# Nanobody replacements at the DipZ C-terminal domain

A leucine set between two arginines on one strand is the most distinctive residue of this site. It belongs to the target, a DipZ thioredoxin-like C-terminal domain-containing protein from Actinomycetota.

Target sequence: MPLNGFALDGVWRVADESATARGGSALEAHFQARRVFLVLSSKGNRRRAVRVLLDGRPVSAAEAGADVRDGRLEVAAQRLYRLVSLPEVEDRTLRLELPPDVTGYAFTFG

Starting nanobody (VHH): DVQLVESGGGLVQPGGSLRLSCAASESISSFIFIAWYRQGPGEQRELVAVIFDNGRIVYADSVKGRFTISRDNAKNMVYLLMSNLRPEDTAVYYCNRDEEGPWGQGTQVTVSS

Structure prediction before any mutation:
């Protein structure tokens, strides 16, 4: 299930098919799924860390997708990042806290 | 365990076109996404395009404007229409729905004069 009902907090530069974090930036999404993925990139392919939270807490090792360690996702190359992996479908709230110059491509912009 | 089978690769001239097909063994309407990836000789597998179940599409910057991903839920097919092909598009192309294995055999695309 793609992410629906996105909320963007903080400063972003929004384009037709992407949004780039510019300061104090966060994304929140409510999902009903077992796994969550997002296409992300980092300017210049520099590694930048995104914090990954579920229901207000850093994702645990049991909840984390393969690209997340210690509640953090290192974004560099443009690709599909694996954020959340649960044993079964659940209704949860994802929050990403992004440093500047990280771009998301799978957003719905409203 | 979902089977995804790639086909449609071949040898083409620079500037040419190919359409790749990805056939799924079960309904693709339940997938969160299906994506095309490619791997050149000695390179890491990289994202080419992804289509989500709500119809949203993301292309890698290197192929944007030249490639088109589409899906046909009734036929359980996902397609990649590649236009204006360049030698650097030479790779084995894979489709997949979770960036993890199992990966199929892929389909070879070779762009050379």
């Amino acid at each position: 299930m793609p992410l629906n009902g996105f909320a963007l907090d903080g400063v972003w530069r929004v384009a037709d098919e992407s949004a780039t974090a510019r300061g104090g930036s966060a994304l929140e999404a409510h999902f009903q799924a077992r796994r969550v993925f997002l296409v992300l990139s980092s300017k210049g392919n520099r590694r930048r860390a995104v914090r990954v939270l579920l229901d207000g807490r850093p994702v645990s090792a049991a909840e984390a997708g393969a690209d997340v360690r210690d509640g953090r996702l290192e974004v560099a190359a443009q690709r599909l990042y694996r954020l959340v992996s649960l044993p079964e479908v659940e209704d949860r709230t994802l929050r990403l806290e992004l440093p500047p110059d990280v771009t998301g491509y799978a957003f719905t912009f409203g | 365990d979902v089977q995804l089978v790639e086909s449609g690769g071949g040898l083409v001239q620079p500037g040419g076109s190919l359409r790749l097909s990805c056939a799924a063994s079960e309904s693709i309407s339940s997938f969160i996404f299906i994506a095309w990836y490619r791997q050149g000789p000695g390179e890491q597998r990289e994202l080419v395009a992804v289509i989500f179940d709500n119809g949203r599409i993301v292309y890698a910057d290197s192929v944007k404007g030249r490639f088109t991903i589409s899906r046909d839920n009734a036929k359980n097919m996902v397609y990649l229409l590649m236009s204006n092909l360049r030698p650097e598009d030479t790779a084995v192309y894979y489709c997949n729905r979770d960036e993890e294995g199992p990966w199929g055999q892929g389909t070879q695309v070779t762009v050379s004069s």

All structures here were modelled, and every verdict on binding is a prediction drawn from the modelled interface, with nothing measured. Residues are numbered sequentially along each chain, without an antibody numbering scheme. Each mutant was made from, and compared with, the best design so far, called the template.

## 1. Arg56 to Lys

Replacing Arg56 with Lys in the binder's CDR2 was predicted to be neutral. The arginine had rested against target Ala106 and hydrogen-bonded to the backbone of target Phe107. Lysine kept the positive charge and the Ala106 contact but lost the hydrogen bond, which apparently mattered little. The starting design remained the template.

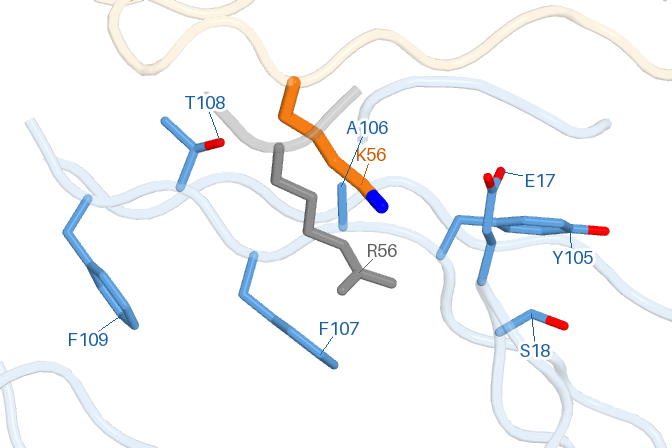
Arg56 to Lys near target Tyr105, Ala106 and Phe107, with the old side chain in gray, the new one in orange and target residues in blue. Each close-up shows one of several predicted models, with close polar atoms joined by dashes; only those that persist from model to model count as bonds in the text.

## 2. Phe33 to Leu and Val50 to Ile

This mutant combined Phe33 to Leu in CDR1 with Val50 to Ile in CDR2, and performed about like the template in silico. The smaller Leu33 still met target Leu80 but no longer reached target Phe37. Ile50 packed against Leu80, whereas the valine had only grazed target Val39. The salt bridge from binder Glu100 to target Arg82 also disappeared. Gains and losses may have cancelled, and neither replacement was kept.

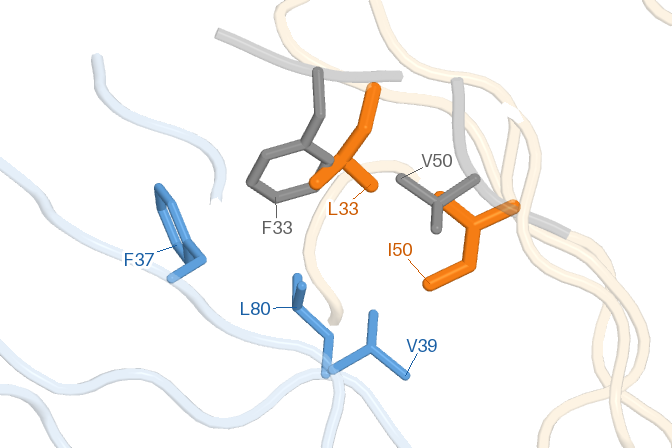
Phe33 to Leu and Val50 to Ile, with target Phe37, Val39 and Leu80.

## 3. Phe33 to Tyr

Changing Phe33 to Tyr left predicted affinity essentially unchanged. Both rings lay against target Phe37 and Leu80, and the added hydroxyl found no steady hydrogen-bond partner on the target. The template kept its phenylalanine.

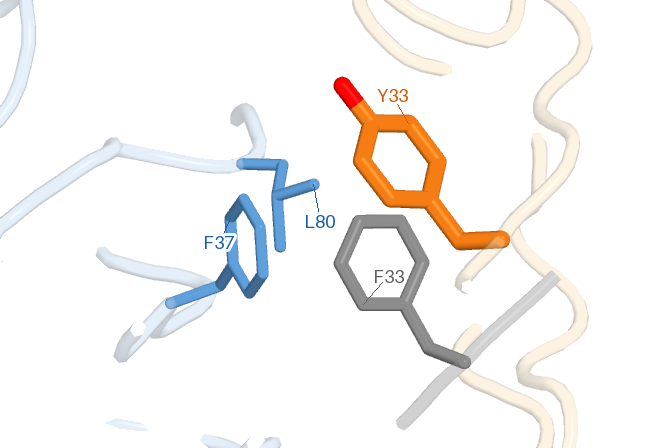
Phe33 to Tyr beside target Phe37 and Leu80.

## 4. Arg97 to Tyr

For Arg97 to Tyr, in CDR3, the predicted effect was negligible. Neither side chain held a lasting contact with the target, which probably explains why exchanging a charge for a ring did so little. Binder Ile32 picked up a contact with target Thr108, but the mutant was not carried forward.

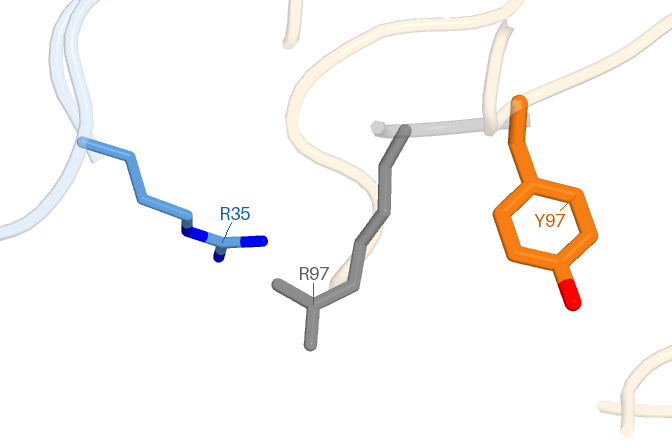
Arg97 to Tyr, shown with target Arg35.

## 5. Glu99 to Lys

The replacement of Glu99 with Lys in CDR3 was predicted to be deleterious. Glutamate had formed a salt bridge with target Arg79 and a hydrogen bond to the backbone of target Leu80. The mutant could not be placed on the target reliably, so its contacts are unknown. A positive charge facing an arginine-rich strand is a plausible cause, and Glu99 stayed.

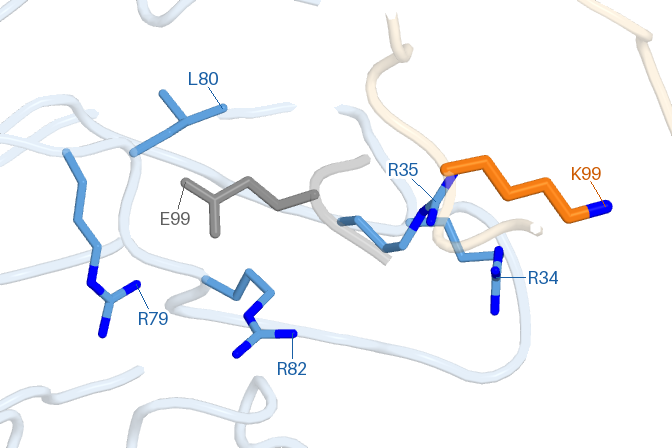
Glu99 to Lys, overlaid on the template's pose, with target Arg79, Leu80 and Arg82.

## 6. Asp53 to Trp and Glu100 to Gln

With Asp53 to Trp in CDR2 and Glu100 to Gln in CDR3, the mutant underperformed in silico. Asp53 had made no steady target contact, while Glu100 had packed against target Arg82 and formed a salt bridge with it. No trustworthy complex emerged. Glutamine cannot supply that charge pairing, and tryptophan adds considerable bulk, so either could have been responsible. Both were discarded.

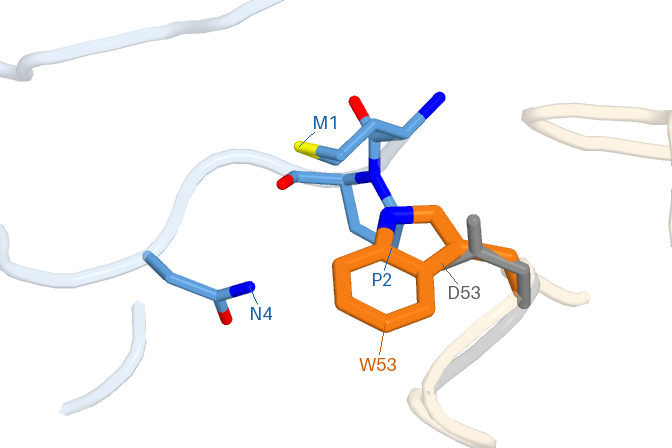
Asp53 to Trp, overlaid on the template's pose, near target Met1, Pro2 and Asn4.

## 7. Ile32 to Pro and Arg56 to Phe

Ile32 to Pro in CDR1, together with Arg56 to Phe in CDR2, was expected to reduce affinity. Ile32 had only brushed target Arg35, and Arg56 had engaged target Ala106 and the Phe107 backbone. The mutant's binding mode was uncertain. Proline may have distorted the loop, or a rigid ring may have fitted poorly where a flexible chain had been. The template was unchanged.

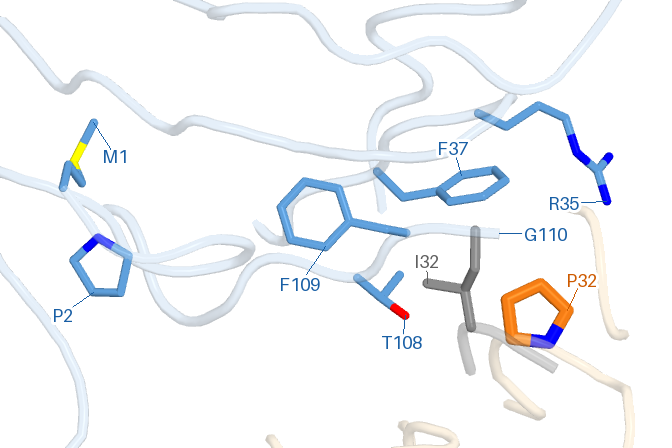
Ile32 to Pro, with target Arg35, Phe37 and Thr108.

## 8. Phe52 to Tyr

The predicted effect of Phe52 to Tyr, in CDR2, was negative. Phenylalanine had packed against target Leu80, whereas the tyrosine mutant found no convincing placement. Since only a hydroxyl was added, this largely nonpolar spot may have lacked room or a polar partner for it. The replacement was dropped.

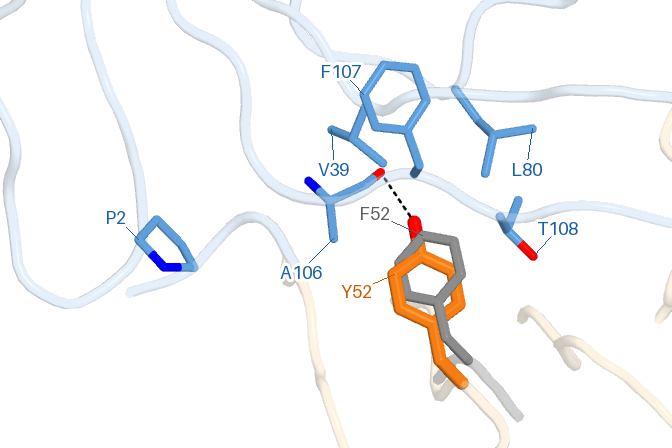
Phe52 to Tyr among target Val39, Leu80, Ala106 and Thr108.

## 9. Phe52 to Leu and Glu99 to Ile

The mutant carrying Phe52 to Leu and Glu99 to Ile outperformed the template in silico. Leu52 packed against target Thr108 in place of Leu80. Ile99 gave up the glutamate's salt bridge and backbone hydrogen bond, and lay against target Arg79, Leu80 and Arg82. Arginine's long aliphatic stem can make a good partner for a hydrophobic side chain.

The surrounding interface shifted too. Binder Asp53 gained a hydrogen bond to Thr108, binder Ile32 met the same residue, and framework Leu47 met target Gln78. Binder Phe33 lost target Phe37, and framework Asp61 lost its backbone hydrogen bond to Gln78. This comparison could not divide the credit between the replacements, and both entered the new template.

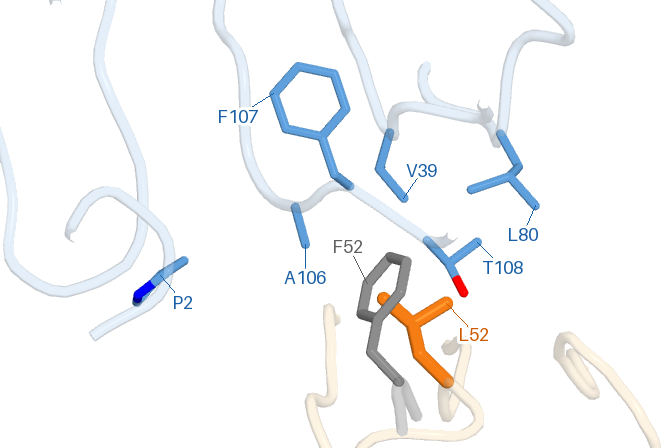
Phe52 to Leu, with target Leu80, Ala106 and Thr108.

## 10. Phe33 to Val and Asp53 to Asn

Pairing Phe33 to Val with Asp53 to Asn was predicted to be deleterious. Val33 still touched target Leu80. Asn53 kept the hydrogen bond to target Thr108 and added one to the backbone of target Phe109, while binder Ile32 lost its packing on Thr108. The extra bond may not have made up for a smaller hydrophobic surface or the missing charge, though the replacements were not tested separately. Neither was retained.

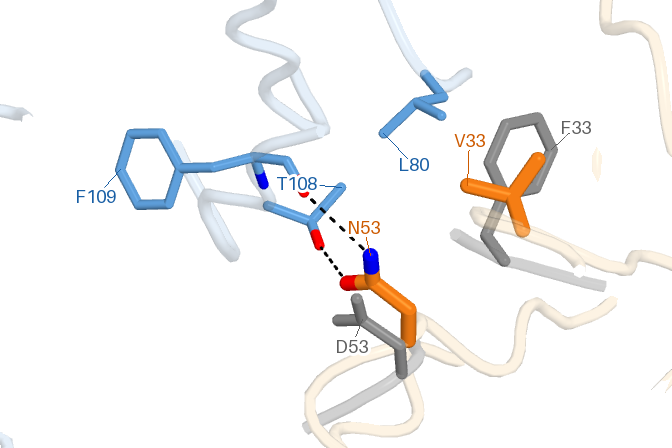
Phe33 to Val and Asp53 to Asn, with target Leu80, Thr108 and Phe109.

## 11. Leu52 to Gly and Arg56 to Asp

Leu52 to Gly plus Arg56 to Asp, both in CDR2, had a negative predicted effect. Lacking a side chain, Gly52 scarcely reached target Thr108. Arg56 had hydrogen-bonded to the backbone of target Tyr105 in this template, and Asp56 bonded to target Asn4 instead.

The binder's Asp53 lost Thr108 and its Leu47 lost Gln78. In exchange, its Phe33 regained Phe37, Asp61 regained Gln78 and Val58 met Ala106. Weaker packing around Thr108 is one possible explanation, although the charge reversal may have contributed. The template stood.

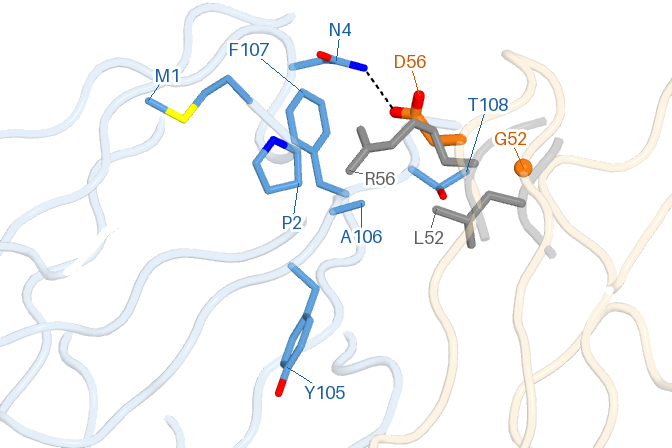
Leu52 to Gly and Arg56 to Asp, with target Asn4, Tyr105 and Thr108.

## 12. Leu52 to Tyr

Replacing Leu52 with Tyr was expected to reduce affinity sharply. Leucine had sat against target Thr108, and the mutant yielded no dependable model of the complex. Tyrosine had now fared poorly here in both backgrounds, suggesting that a large ring with a polar tip did not fit. Leu52 stayed.

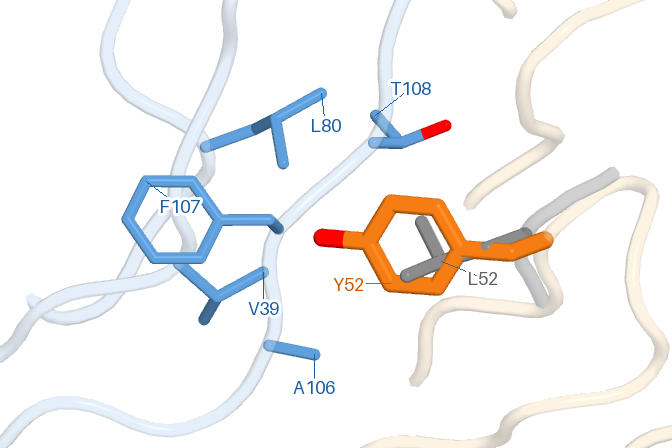
Leu52 to Tyr, overlaid on the template's pose, with target Leu80, Ala106 and Thr108.

## 13. Glu100 to Asp

Glu100 to Asp, in CDR3, was predicted to be beneficial. Glutamate had packed against target Arg82 and formed a salt bridge with it, but also came close to the like charge of target Asp67. Aspartate, shorter by one methylene, kept the salt bridge while shedding both the packing and the approach to Asp67. Relief of that repulsion was the likely gain, and this mutant became the template.

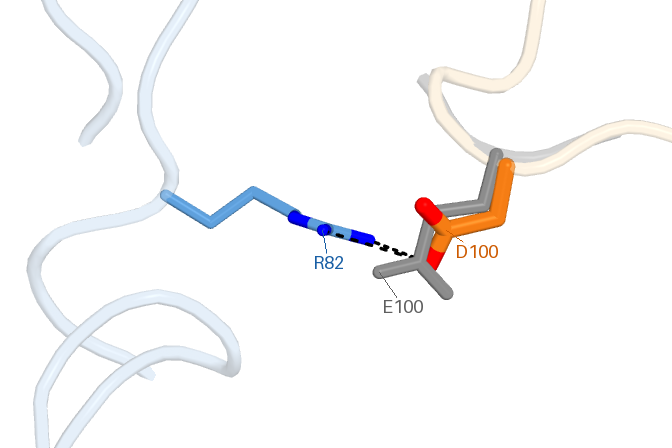
Glu100 to Asp beside target Arg82.

## 14. Arg56 to Lys

In this background, Arg56 to Lys made no appreciable difference in silico. Arginine had hydrogen-bonded to the backbones of target Pro2 and Tyr105, while lysine merely skimmed target Ala106. As in mutant 1, the arginine's backbone bonds seemed to add little. Arg56 remained in the template.

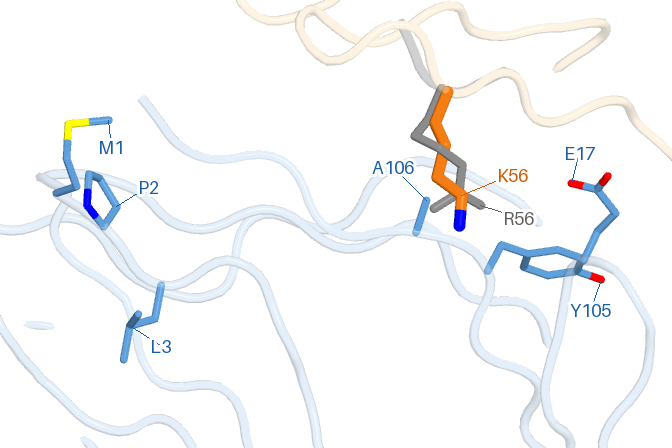
Arg56 to Lys, with target Pro2, Tyr105 and Ala106.

## 15. Leu52 to Phe

Returning Leu52 to Phe underperformed the template in silico. The ring touched target Leu80 as well as Thr108, and the binder's Phe33 and Asp61 recovered their contacts with target Phe37 and Gln78. However, binder Asp53 lost its hydrogen bond to Thr108, Leu47 left Gln78, and Ile99 left target Arg79.

This single replacement showed that leucine itself was favored in this background, perhaps because its smaller size let the neighboring residues settle onto the target. Leucine was kept.

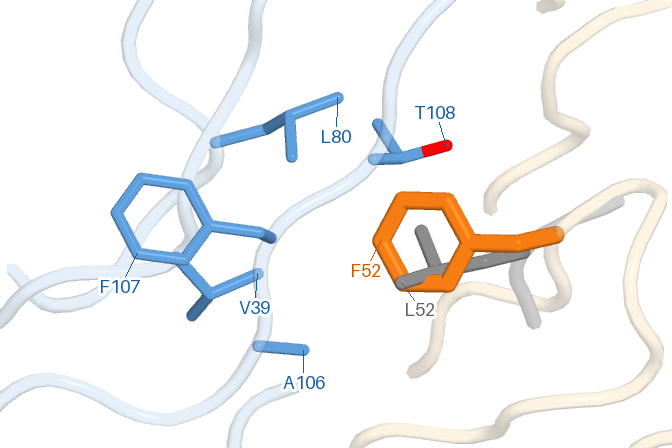
Leu52 to Phe, with target Leu80, Ala106 and Thr108.

## 16. Asn54 to Arg

Asn54 to Arg, in CDR2, was predicted to be neutral. Asparagine's hydrogen bond to the backbone of target Phe107 vanished, and arginine made no stable contact in its place. New contacts may have compensated: binder Ile32 formed a backbone hydrogen bond with target Thr108, Phe33 met target Phe37, and Leu52 met target Ala106. The replacement was not adopted.

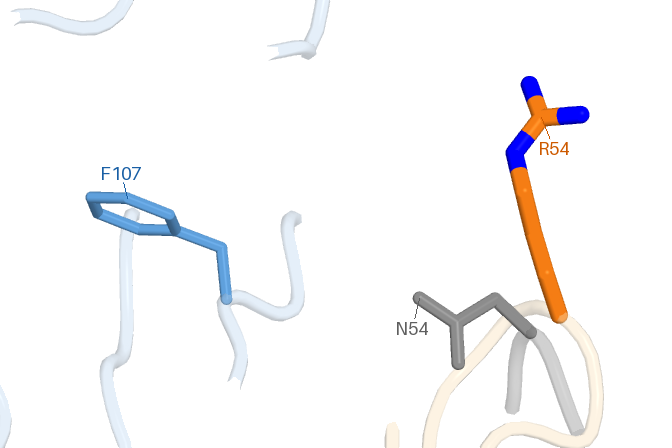
Asn54 to Arg near target Phe107.

## 17. Phe33 to Tyr

Made on the current template, Phe33 to Tyr was expected to enhance affinity greatly. Tyrosine packed against target Leu80 just as phenylalanine had, so its own contacts did not explain the gain. Elsewhere, binder Asp98 formed a salt bridge with target Arg82 and Leu52 reached target Ala106, while Ile99 withdrew from Leu80 and Arg82.

The benefit may have come through this rearrangement of the loops. The same replacement had been neutral in mutant 3, so its predicted value depended on the changes made since. The mutant became the template.

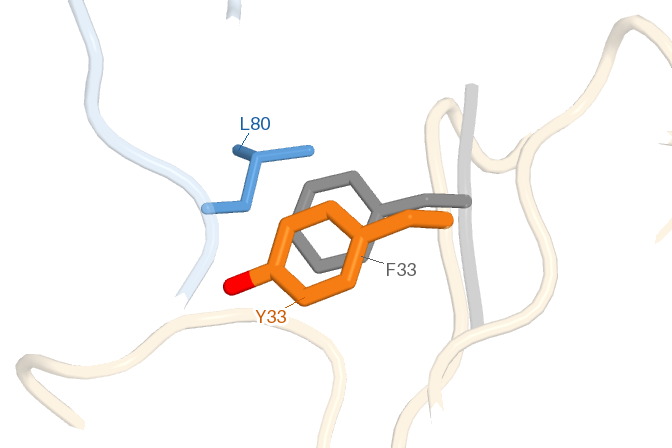
Phe33 to Tyr beside target Leu80.

## 18. Arg56 to Val and Asp98 to Gln

For Arg56 to Val in CDR2 with Asp98 to Gln in CDR3, the predicted effect was strongly negative. The short valine made only glancing contact with target Ala106, where arginine had packed, and binder Leu52 lost Ala106 too. Uncharged Gln98 lost the salt bridge to target Arg82 and found no other partner. Either loss could have driven the decline, and both replacements were rejected.

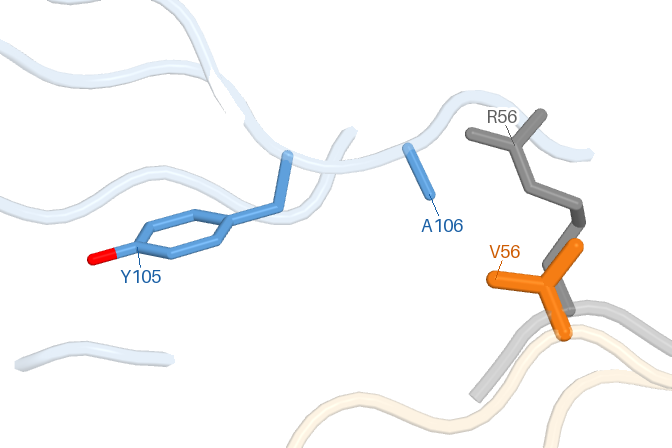
Arg56 to Val, with target Tyr105 and Ala106.

## The final design and what the target favors

The best design overall was mutant 17, which carried Phe33 to Tyr, Phe52 to Leu, Glu99 to Ile and Glu100 to Asp. It far outperformed the starting nanobody in silico, and its interface was modelled with confidence.

Final sequence: DVQLVESGGGLVQPGGSLRLSCAASESISSFIYIAWYRQGPGEQRELVAVILDNGRIVYADSVKGRFTISRDNAKNMVYLLMSNLRPEDTAVYYCNRDIDGPWGQGTQVTVSS

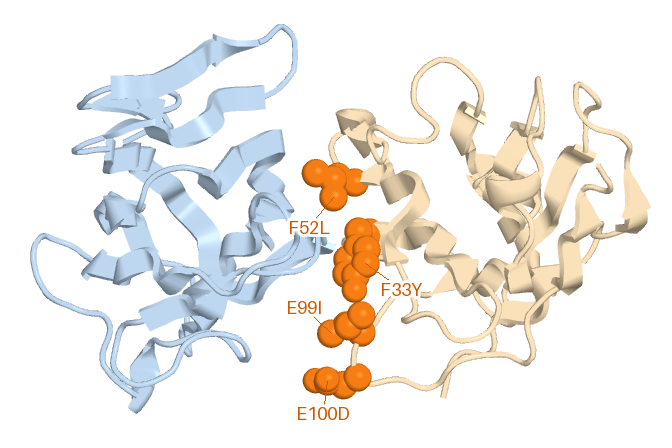
The final complex, with the target in pale blue, the binder in pale orange and side chains that differ from the start as orange spheres.

The predictions favored hydrophobic cover for the target's strands. Binder Tyr33 lay on target Leu80, Ile32 on Phe37, Val58 on Val39 and Tyr105, and Leu52 on Ala106 and Thr108. Position 52 did best with a medium aliphatic side chain, and tyrosine at 33 helped only in the later background. Nearby, binder Asp53 and Asn54 hydrogen-bonded to target Thr108 and the Phe107 backbone, although Asn54 was replaceable. At binder position 56, beside target Ala106, arginine and lysine served about equally.

The target's arginines favored different partners. Arg82 was paired with binder Asp98 and Asp100, the shorter acid at 100 staying clear of target Asp67. Arg79 accepted hydrophobic packing from binder Ile99, though that replacement was never tested alone. The binder's framework completed the interface, with Leu47 on target Gln78 and Lys64 in a salt bridge with target Glu17.

The predictions argued against aromatic rings at binder position 52, especially tyrosine, and against lysine at 99. Removing the acid at 53, 98 or 100, or putting Phe, Asp or Val at 56, also accompanied lower predicted affinity, as did Pro32, Val33 and Gly52. Those came only from double mutants, so they are weaker warnings.